The starting design was a nanobody directed at the DNA/RNA-binding protein Alba from Candidatus Woesearchaeota. None of the binders described here was made or assayed; their structures and binding are predictions.

Target sequence: MQGNLFVGTKPVMNYVTGLVMQLTTKGATTVTVKARGKFISKAVDIAEVATKRFLQGQAKISDITTNSESFKNADGKDVTVSTITITVSKI

Starting design: QWQLVESGGGLVQAGGSLRLSCTASGFKFKKTFMGWYRQTAGNEREWVAFIIDYDFIFYADSVKGRFTISRDNAKNTVYLQMNSLKPEDTAVYYCAAFGEKTRNFDGIKMYWGQGTPVTVSS

Predicted complex (target, then binder):
């Protein structure tokens, strides 16, 4: 079973709690942590704290991929943002 | 200054029970995240259970249904009730507390007790 977590403006601990719940209570074996632009560093923090602090010995970061996404905003201007997808897996 | 003191470890036969205690001082007990971890010789410390300020309780798969974490705020104490113990539960058990910085992850600090040994004989 695979879970997803999209990082936004909520406190970091809300995301960590959600990640832990998916891996422990909801039975996911992997969860992808996804973020765009300014939230990329926060996604890394969430994954690191979850695997290295909270779930020591029980979960790991198994993959990291990056990409670029382009779209037109409401003003019709082209916008390109960096994205990250971090896969956290049960050990 | 934060201090965590574990107690309740010892030797027990497989199938038996132990109750670990961790008494905390020097911080606001209600506003912290508390957990239990364990470590066998030559291995990294592994997570066992959490209790978070919002009454969220989480267990590692290897202990679900056998271990129960709880807290007593009046005594500044967190407990781990360990039932149906197995030889693979043999480890030094550590209490941990996490400092609170909900907006800034770099500031989360882990505090550890000295550990309490648990041996489960077959």
């Amino acid at each position: 079973m695979q879970g997803n977590l999209f990082v936004g403006t909520k406190p970091v601990m809300n995301y960590v709690t959600g990640l832990v719940m998916q891996l422990t209570t909801k039975g996911a074996t992997t969860v992808t942590v996804k973020a765009r632009g300014k939230f990329i560093s926060k996604a890394v923090d969430i994954a690191e704290v979850a695997t290295k602090r909270f779930l020591q010995g029980q979960a790991k970061i198994s993959d990291i991929t990056t990409n670029s996404e382009s779209f037109k905003n409401a003003d019709g201007k082209d916008v390109t943002v960096s994205t990250i997808t971090i896969t956290v897996s049960k050990i | 200054q934060w201090q965590l003191v574990e107690s309740g470890g010892g030797l027990v036969q497989a199938g038996g029970s132990l109750r670990l205690s961790c008494t905390a001082s020097g911080f606001k007990f209600k506003k912290t995240f508390m957990g239990w971890y364990r470590q066998t010789a030559g291995n990294e410390r592994e997570w066992v259970a959490f209790i978070i300020d919002y009454d969220f309780i989480f267990y590692a798969d290897s202990v679900k249904g056998r271990f129960t974490i709880s807290r007593d705020n009046a005594k500044n104490t967190v407990y781990l009730q360990m039932n149906s113990l197995k030889p693979e539960d043999t480890a030094v058990y550590y209490c941990a507390a996490f400092g609170e910085k909900t907006r800034n992850f770099d500031g989360i600090k882990m505090y550890w007790g000295q550990g309490t040994p648990v041996t489960v004989s077959s």

Residues are numbered sequentially along each chain, not by an antibody scheme, and belong to the binder unless assigned to the target. Phe50 and Phe98 packed against target Phe54, Phe33 against target Met13, and Phe58 against target Val20 and Met21. In CDR3, Phe105 covered target Val12, Asp45 and Val49. The framework also took part, with Tyr37 and Trp47 hydrogen-bonding along the stretch from target Arg53 to Gln58. This design was the first parent sequence, meaning the best so far, on which substitutions were made.

The F50A, F58G, F98L design gave a predicted loss of affinity. It removed both rings lying against target Phe54 and the one over target Val20 and Met21, probably leaving this hydrophobic surface poorly covered. No reliable pose was obtained.

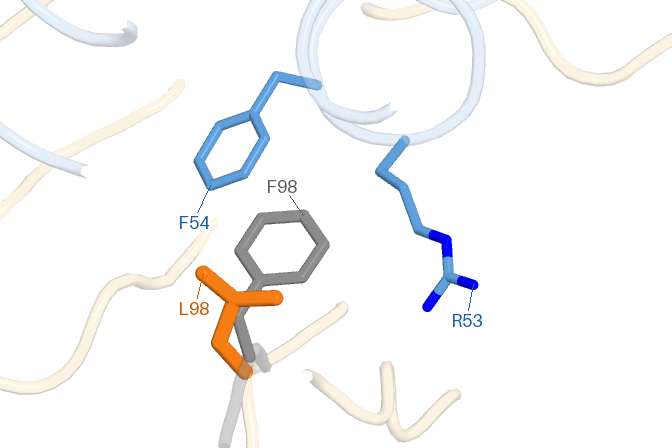
F98L overlaid on the parent pose near target Arg53 and Phe54, with the old side chain gray, the new one orange and target residues blue. Each close-up shows one of several predicted models, with close polar atoms joined by dashes; a bond that most other predictions lack is treated as absent in the text.

With F33L, F50R and F105I, binding was expected to decrease relative to the parent sequence. The three rings had contacted target Met13, Phe54 and Val49, respectively. The new contacts were uncertain, but a charged arginine may have been ill suited beside target Phe54.

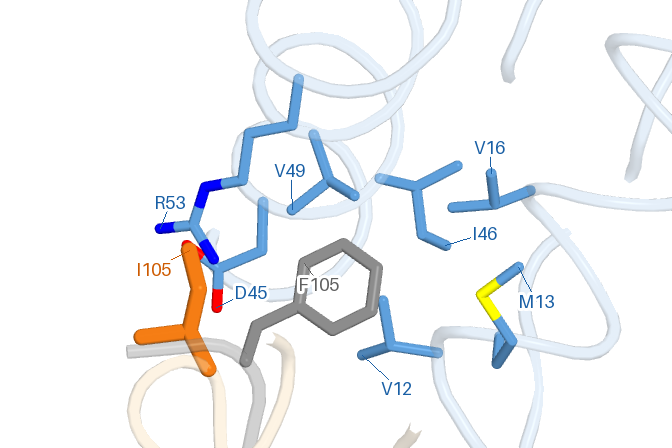
F105I among target Val12, Asp45, Val49 and Arg53.

The model indicated that I52T, F105S and D106R weakened the interface. Asp106 had lain near the like-charged target Asp45, so reversing its charge might have helped. However, serine gave up the bulk of Phe105, threonine shortened a side chain that only grazed target Thr17, and the binder could not be placed confidently.

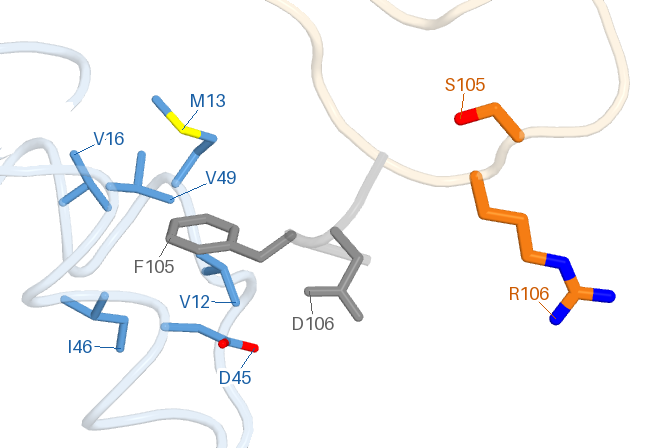
F105S and D106R overlaid on the parent pose near target Val12, Asp45 and Val49.

The binder was next changed by F33L, F98Y and F105Y, and predicted binding was impaired. Leucine replaced the ring on target Met13, while the tyrosines added hydroxyls near target Phe54 and Val49. Burying a hydroxyl can be costly, but the pose was too uncertain to identify a cause.

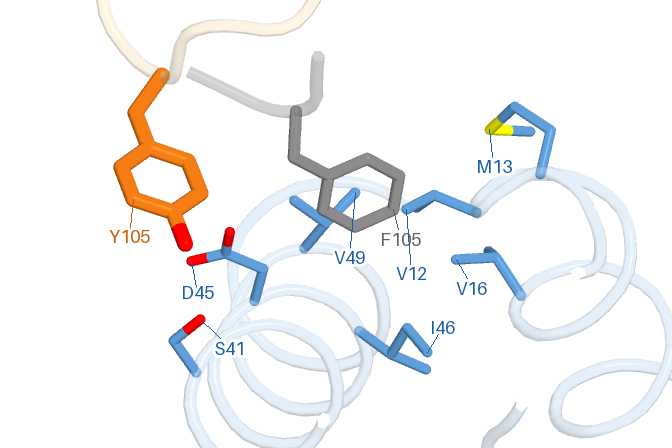
F105Y overlaid on the parent pose near target Val12, Asp45 and Val49.

Versus the parent sequence, the F50I, Y59N, F105W, M110W design was predicted to bind worse. Tyr59 had scarcely reached target Thr24, so likelier causes were losing a ring on target Phe54 or crowding tryptophans against target Val49 and Arg53. No dependable pose emerged.

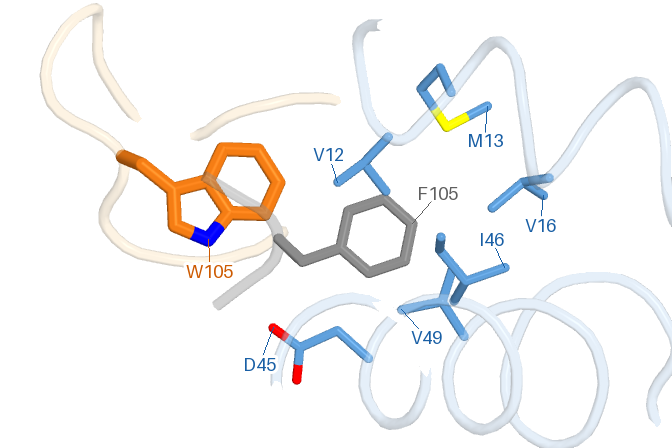
F105W overlaid on the parent pose near target Val12, Asp45 and Val49.

The G99R, R103D, N104S design gave a predicted gain in affinity and became the parent sequence. None of the replaced residues had held a steady contact. Asp103 now packed against target Pro11 and Val12 and hydrogen-bonded to the latter's backbone, a role suited to a short acceptor side chain. Ser104 brushed target Asp45, and Arg99 remained unengaged. Glu100 also reached target Met13 and Phe105 gained a backbone hydrogen bond with target Asp45, suggesting that the substitutions together seated CDR3 better.

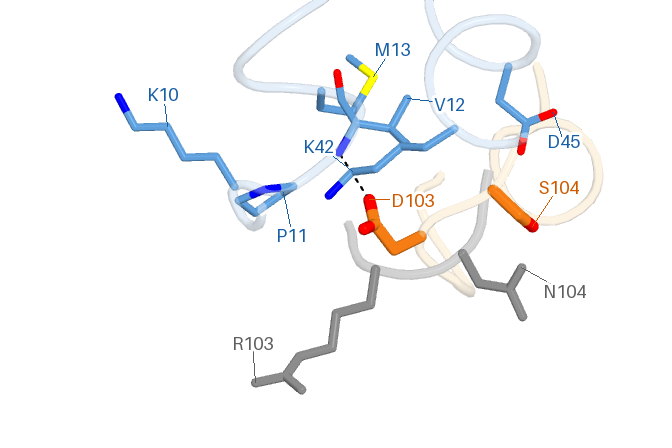
R103D and N104S beside target Pro11, Val12, Lys42 and Asp45.

Once F50M, F58Y, F98L and F105E were introduced, binding was expected to fall sharply. Phe105 had rested against target Asp45, Glu48, Val49 and Arg53, where the two acids could repel a glutamate. Two rings on target Phe54 were also removed, and the ring on target Met21 gained a hydroxyl. The resulting pose was unresolved.

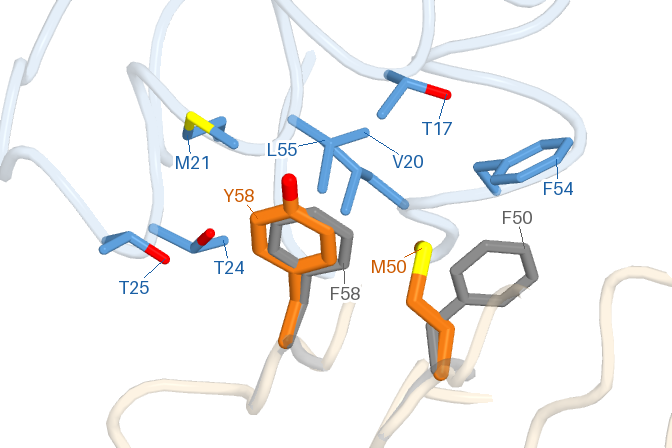
F58Y and F50M overlaid on the parent pose near target Val20, Met21 and Phe54.

In the model, F33L, F58I, F98L and F105K greatly weakened the interface. Aliphatic side chains replaced the rings on target Met13, Met21 and Phe54, and lysine replaced the one on target Val49. Lost packing plausibly outweighed any attraction to nearby acids, although the new contacts could not be established.

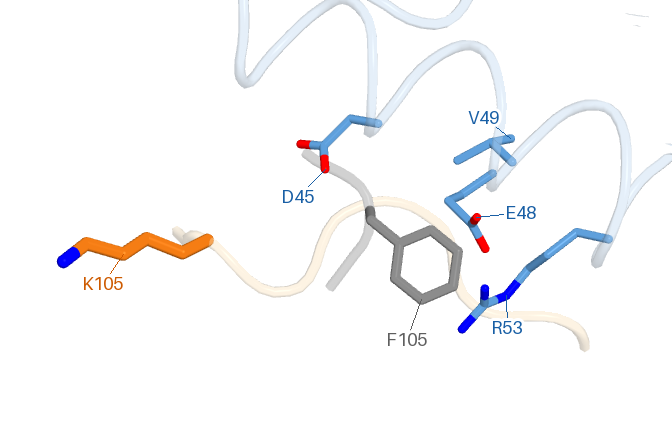
F105K overlaid on the parent pose near target Asp45, Glu48, Val49 and Arg53.

The binder was then changed by F33Y and F105I. Predicted binding was enhanced, and both were carried forward. Tyr33 kept a ring on target Met13 but lost contact with target Phe54. Ile105 still packed against target Asp45 and Val49 and formed a backbone hydrogen bond with target Arg53. Position 105 therefore did not require a ring, and the earlier loss involving F105I probably reflected its companion substitutions or the different CDR3.

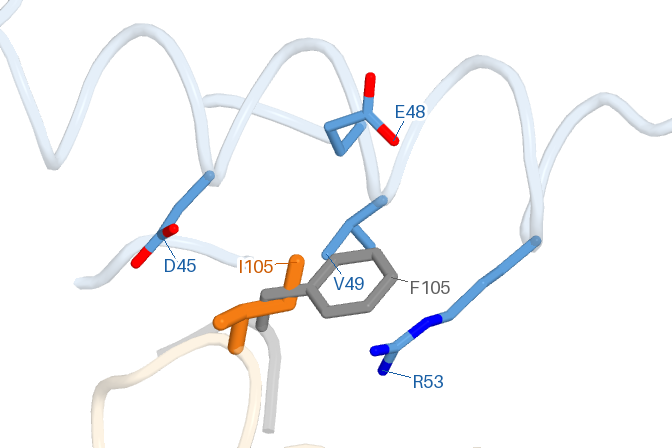
F105I beside target Asp45, Glu48, Val49 and Arg53.

Against the parent sequence, the D53P, F56L, E100M design was predicted to bind about equally well, and it was not retained. Leu56 and Met100 preserved the contacts with target Met21 and Met13, respectively, while position 53 stayed off the interface. Tyr33 gained target Phe54, but lost packing elsewhere, including Ile52 on target Thr17, may have offset this.

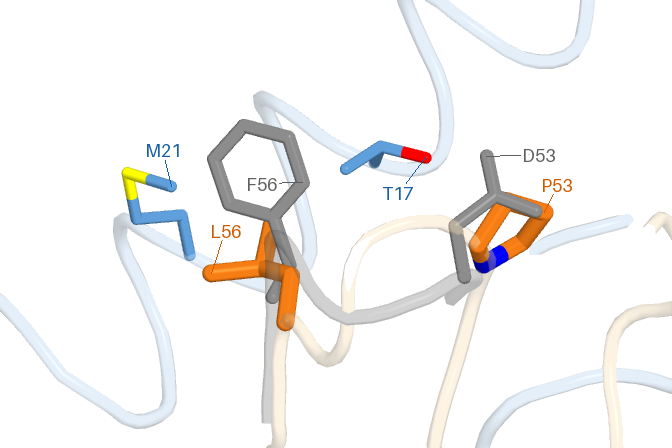
F56L and D53P with target Thr17 and Met21.

The I57T, E100M design showed a loss of predicted affinity. Position 57 had no stable contact before or after, and Met100 lay on target Met13 as glutamate had. Although Tyr33 reached target Phe54, Phe56 left target Met21 and Phe98 left target Met13, suggesting an indirect cost.

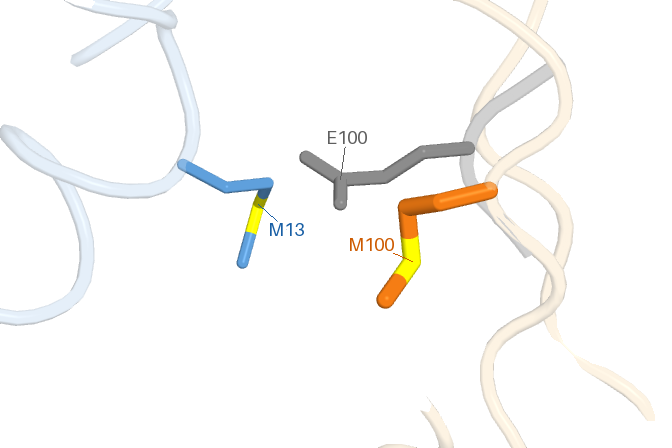
E100M beside target Met13.

With F98Y, K101R and I108L, binding was expected to drop far below that of the parent sequence. Tyr98 hydrogen-bonded to the backbone of target Arg53 but no longer touched target Met13. Position 108 shifted from target Val12 and Met13 to Val49, and position 101 remained out of contact. Reduced cover of target Met13 may have contributed, but the contacts did not explain so large a loss.

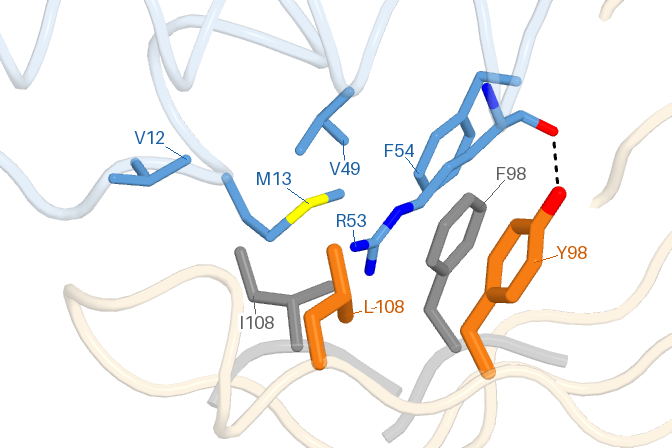
F98Y and I108L among target Met13, Val49, Arg53 and Phe54.

According to the model, F56L, E100M and M110E strengthened the interface, giving a new parent sequence. Glu110 kept methionine's packing against target Arg53 and added a salt bridge to it. Met100 stayed on target Met13, Leu56 only skimmed target Thr17 and Met21, and framework Arg45 gained a hydrogen bond to target Gln56. Because F56L and E100M had brought no gain alongside D53P, the salt bridge was the likeliest explanation, though M110E was never tested alone.

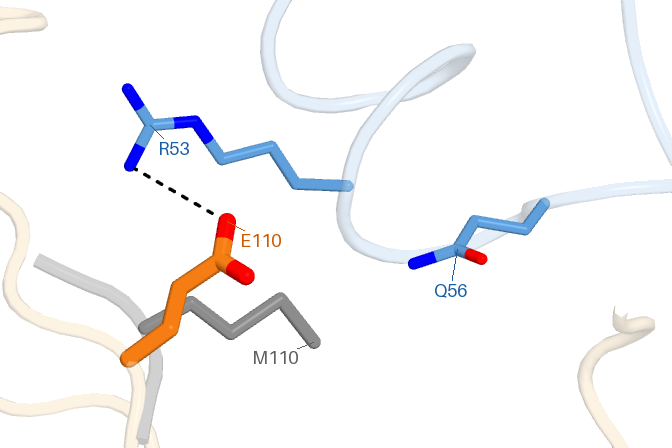
M110E beside target Arg53 and Gln56.

The substitutions Y33L, D103M and I108D followed, and predicted binding was severely impaired. They removed the ring on target Met13 and Phe54, took away the carboxylate by the target Val12 backbone, and introduced a charge where isoleucine had met target Val49. Any of these could have mattered, and no trustworthy pose was found.

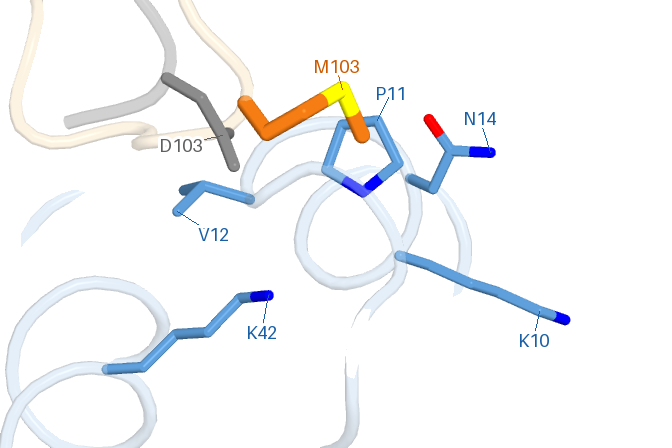
D103M overlaid on the parent pose near target Lys10, Pro11 and Val12.

Compared with the parent sequence, the F29I, D53P, D106R, I108L design was predicted to bind better and replaced it. Of these positions, only 108 steadily contacted the target: leucine stayed on target Val49 and exchanged a backbone hydrogen bond with target Arg53 for packing. Ile105 also lost its bond to that arginine, but Ile52 and Phe58 regained target Thr17 and Met100 reached target Val12. The benefit may thus have come from a broader adjustment of fit.

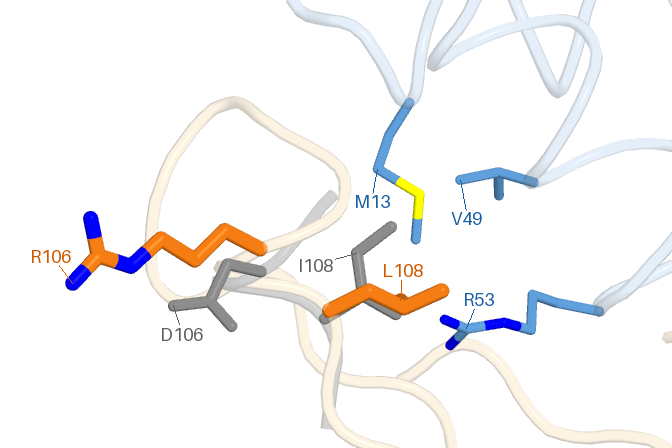
I108L and D106R with target Met13, Val49 and Arg53.

The I52T, M100Q design lowered predicted affinity. Thr52 kept only a marginal contact with target Thr17, and Gln100 gained a hydrogen bond to the target Met13 backbone but left target Val12. Asp103 also lost its hold on that valine, so the new polar contact apparently did not repay what was lost.

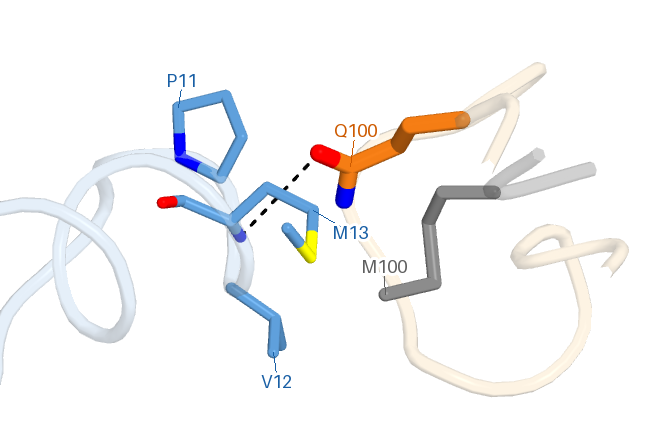
M100Q beside target Pro11, Val12 and Met13.

Once F58L, F98V, M100I and D103W were made, binding was expected to decrease greatly. Leu58, Val98 and Ile100 each kept part of the earlier packing but lost target Thr17, Arg53 and Val12, respectively, consistent with their shorter reach. Trp103 merely grazed target Pro11 and Val12 and lacked aspartate's hydrogen bond.

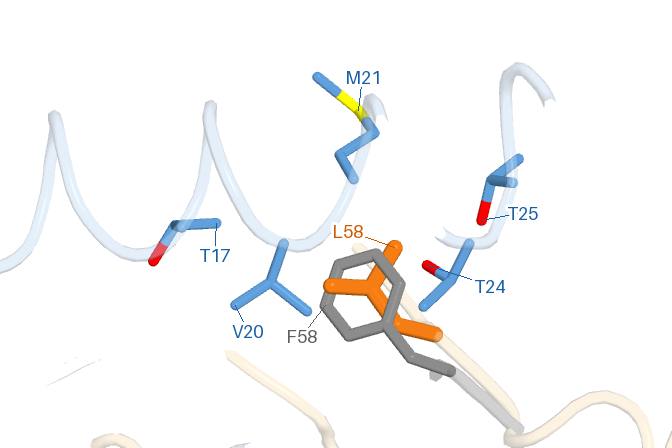
F58L beside target Thr17, Val20 and Met21.

The binder was changed by Y33E and M100Y, with a large predicted impairment of binding. Glutamate put a charge where a ring had covered target Met13 and Phe54, and tyrosine may have fitted target Val12 and Met13 less readily than flexible methionine. The pose was too uncertain to confirm either explanation.

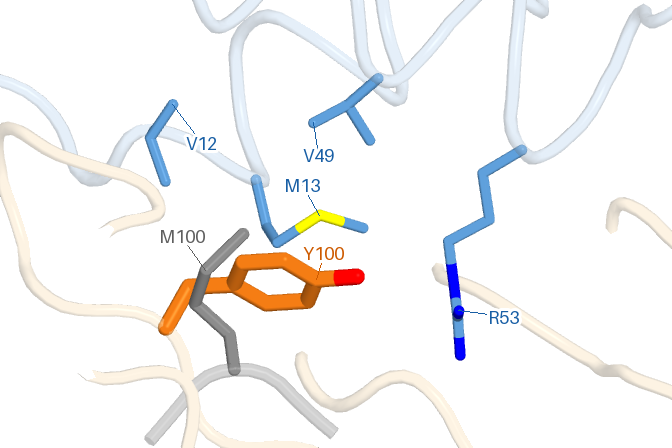
M100Y with target Val12, Met13, Val49 and Arg53.

The best design carried F29I, F33Y, D53P, F56L, G99R, E100M, R103D, N104S, F105I, D106R, I108L and M110E. It was predicted to bind far better than the starting design, with a confidently modelled interface.

Final design: QWQLVESGGGLVQAGGSLRLSCTASGFKIKKTYMGWYRQTAGNEREWVAFIIPYDLIFYADSVKGRFTISRDNAKNTVYLQMNSLKPEDTAVYYCAAFRMKTDSIRGLKEYWGQGTPVTVSS

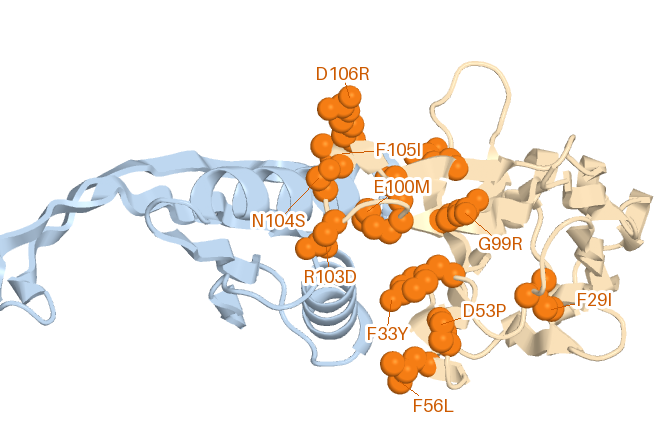
The final complex, with the target pale blue, the binder pale orange and side chains that differ from the start as orange spheres.

Overall, the predictions favored aromatic cover of the target's hydrophobic helical surface: Tyr33, Phe50 and Phe98 around target Phe54, and Phe58 over target Thr17, Val20 and Met21. Aliphatic side chains suited the neighboring sites, with Ile52 on target Thr17, Met100 on target Val12 and Met13, and Ile105 and Leu108 on target Val49. Acids were favored where they had a specific partner, namely Asp103 at the target Val12 backbone, Glu110 at target Arg53 and Asp61 at target Lys90. Framework Tyr37, Arg45, Trp47 and Lys64 supplied further hydrogen bonds but were never varied.

The predictions disfavored designs that removed the ring at position 33, replaced phenylalanine at 50, 58 or 98, put a large hydrophobic residue at 103, or placed polar or charged side chains at 52, 100, 105 or 108 in place of hydrophobic ones. Because substitutions were always made in groups, these preferences for individual positions remain inferences.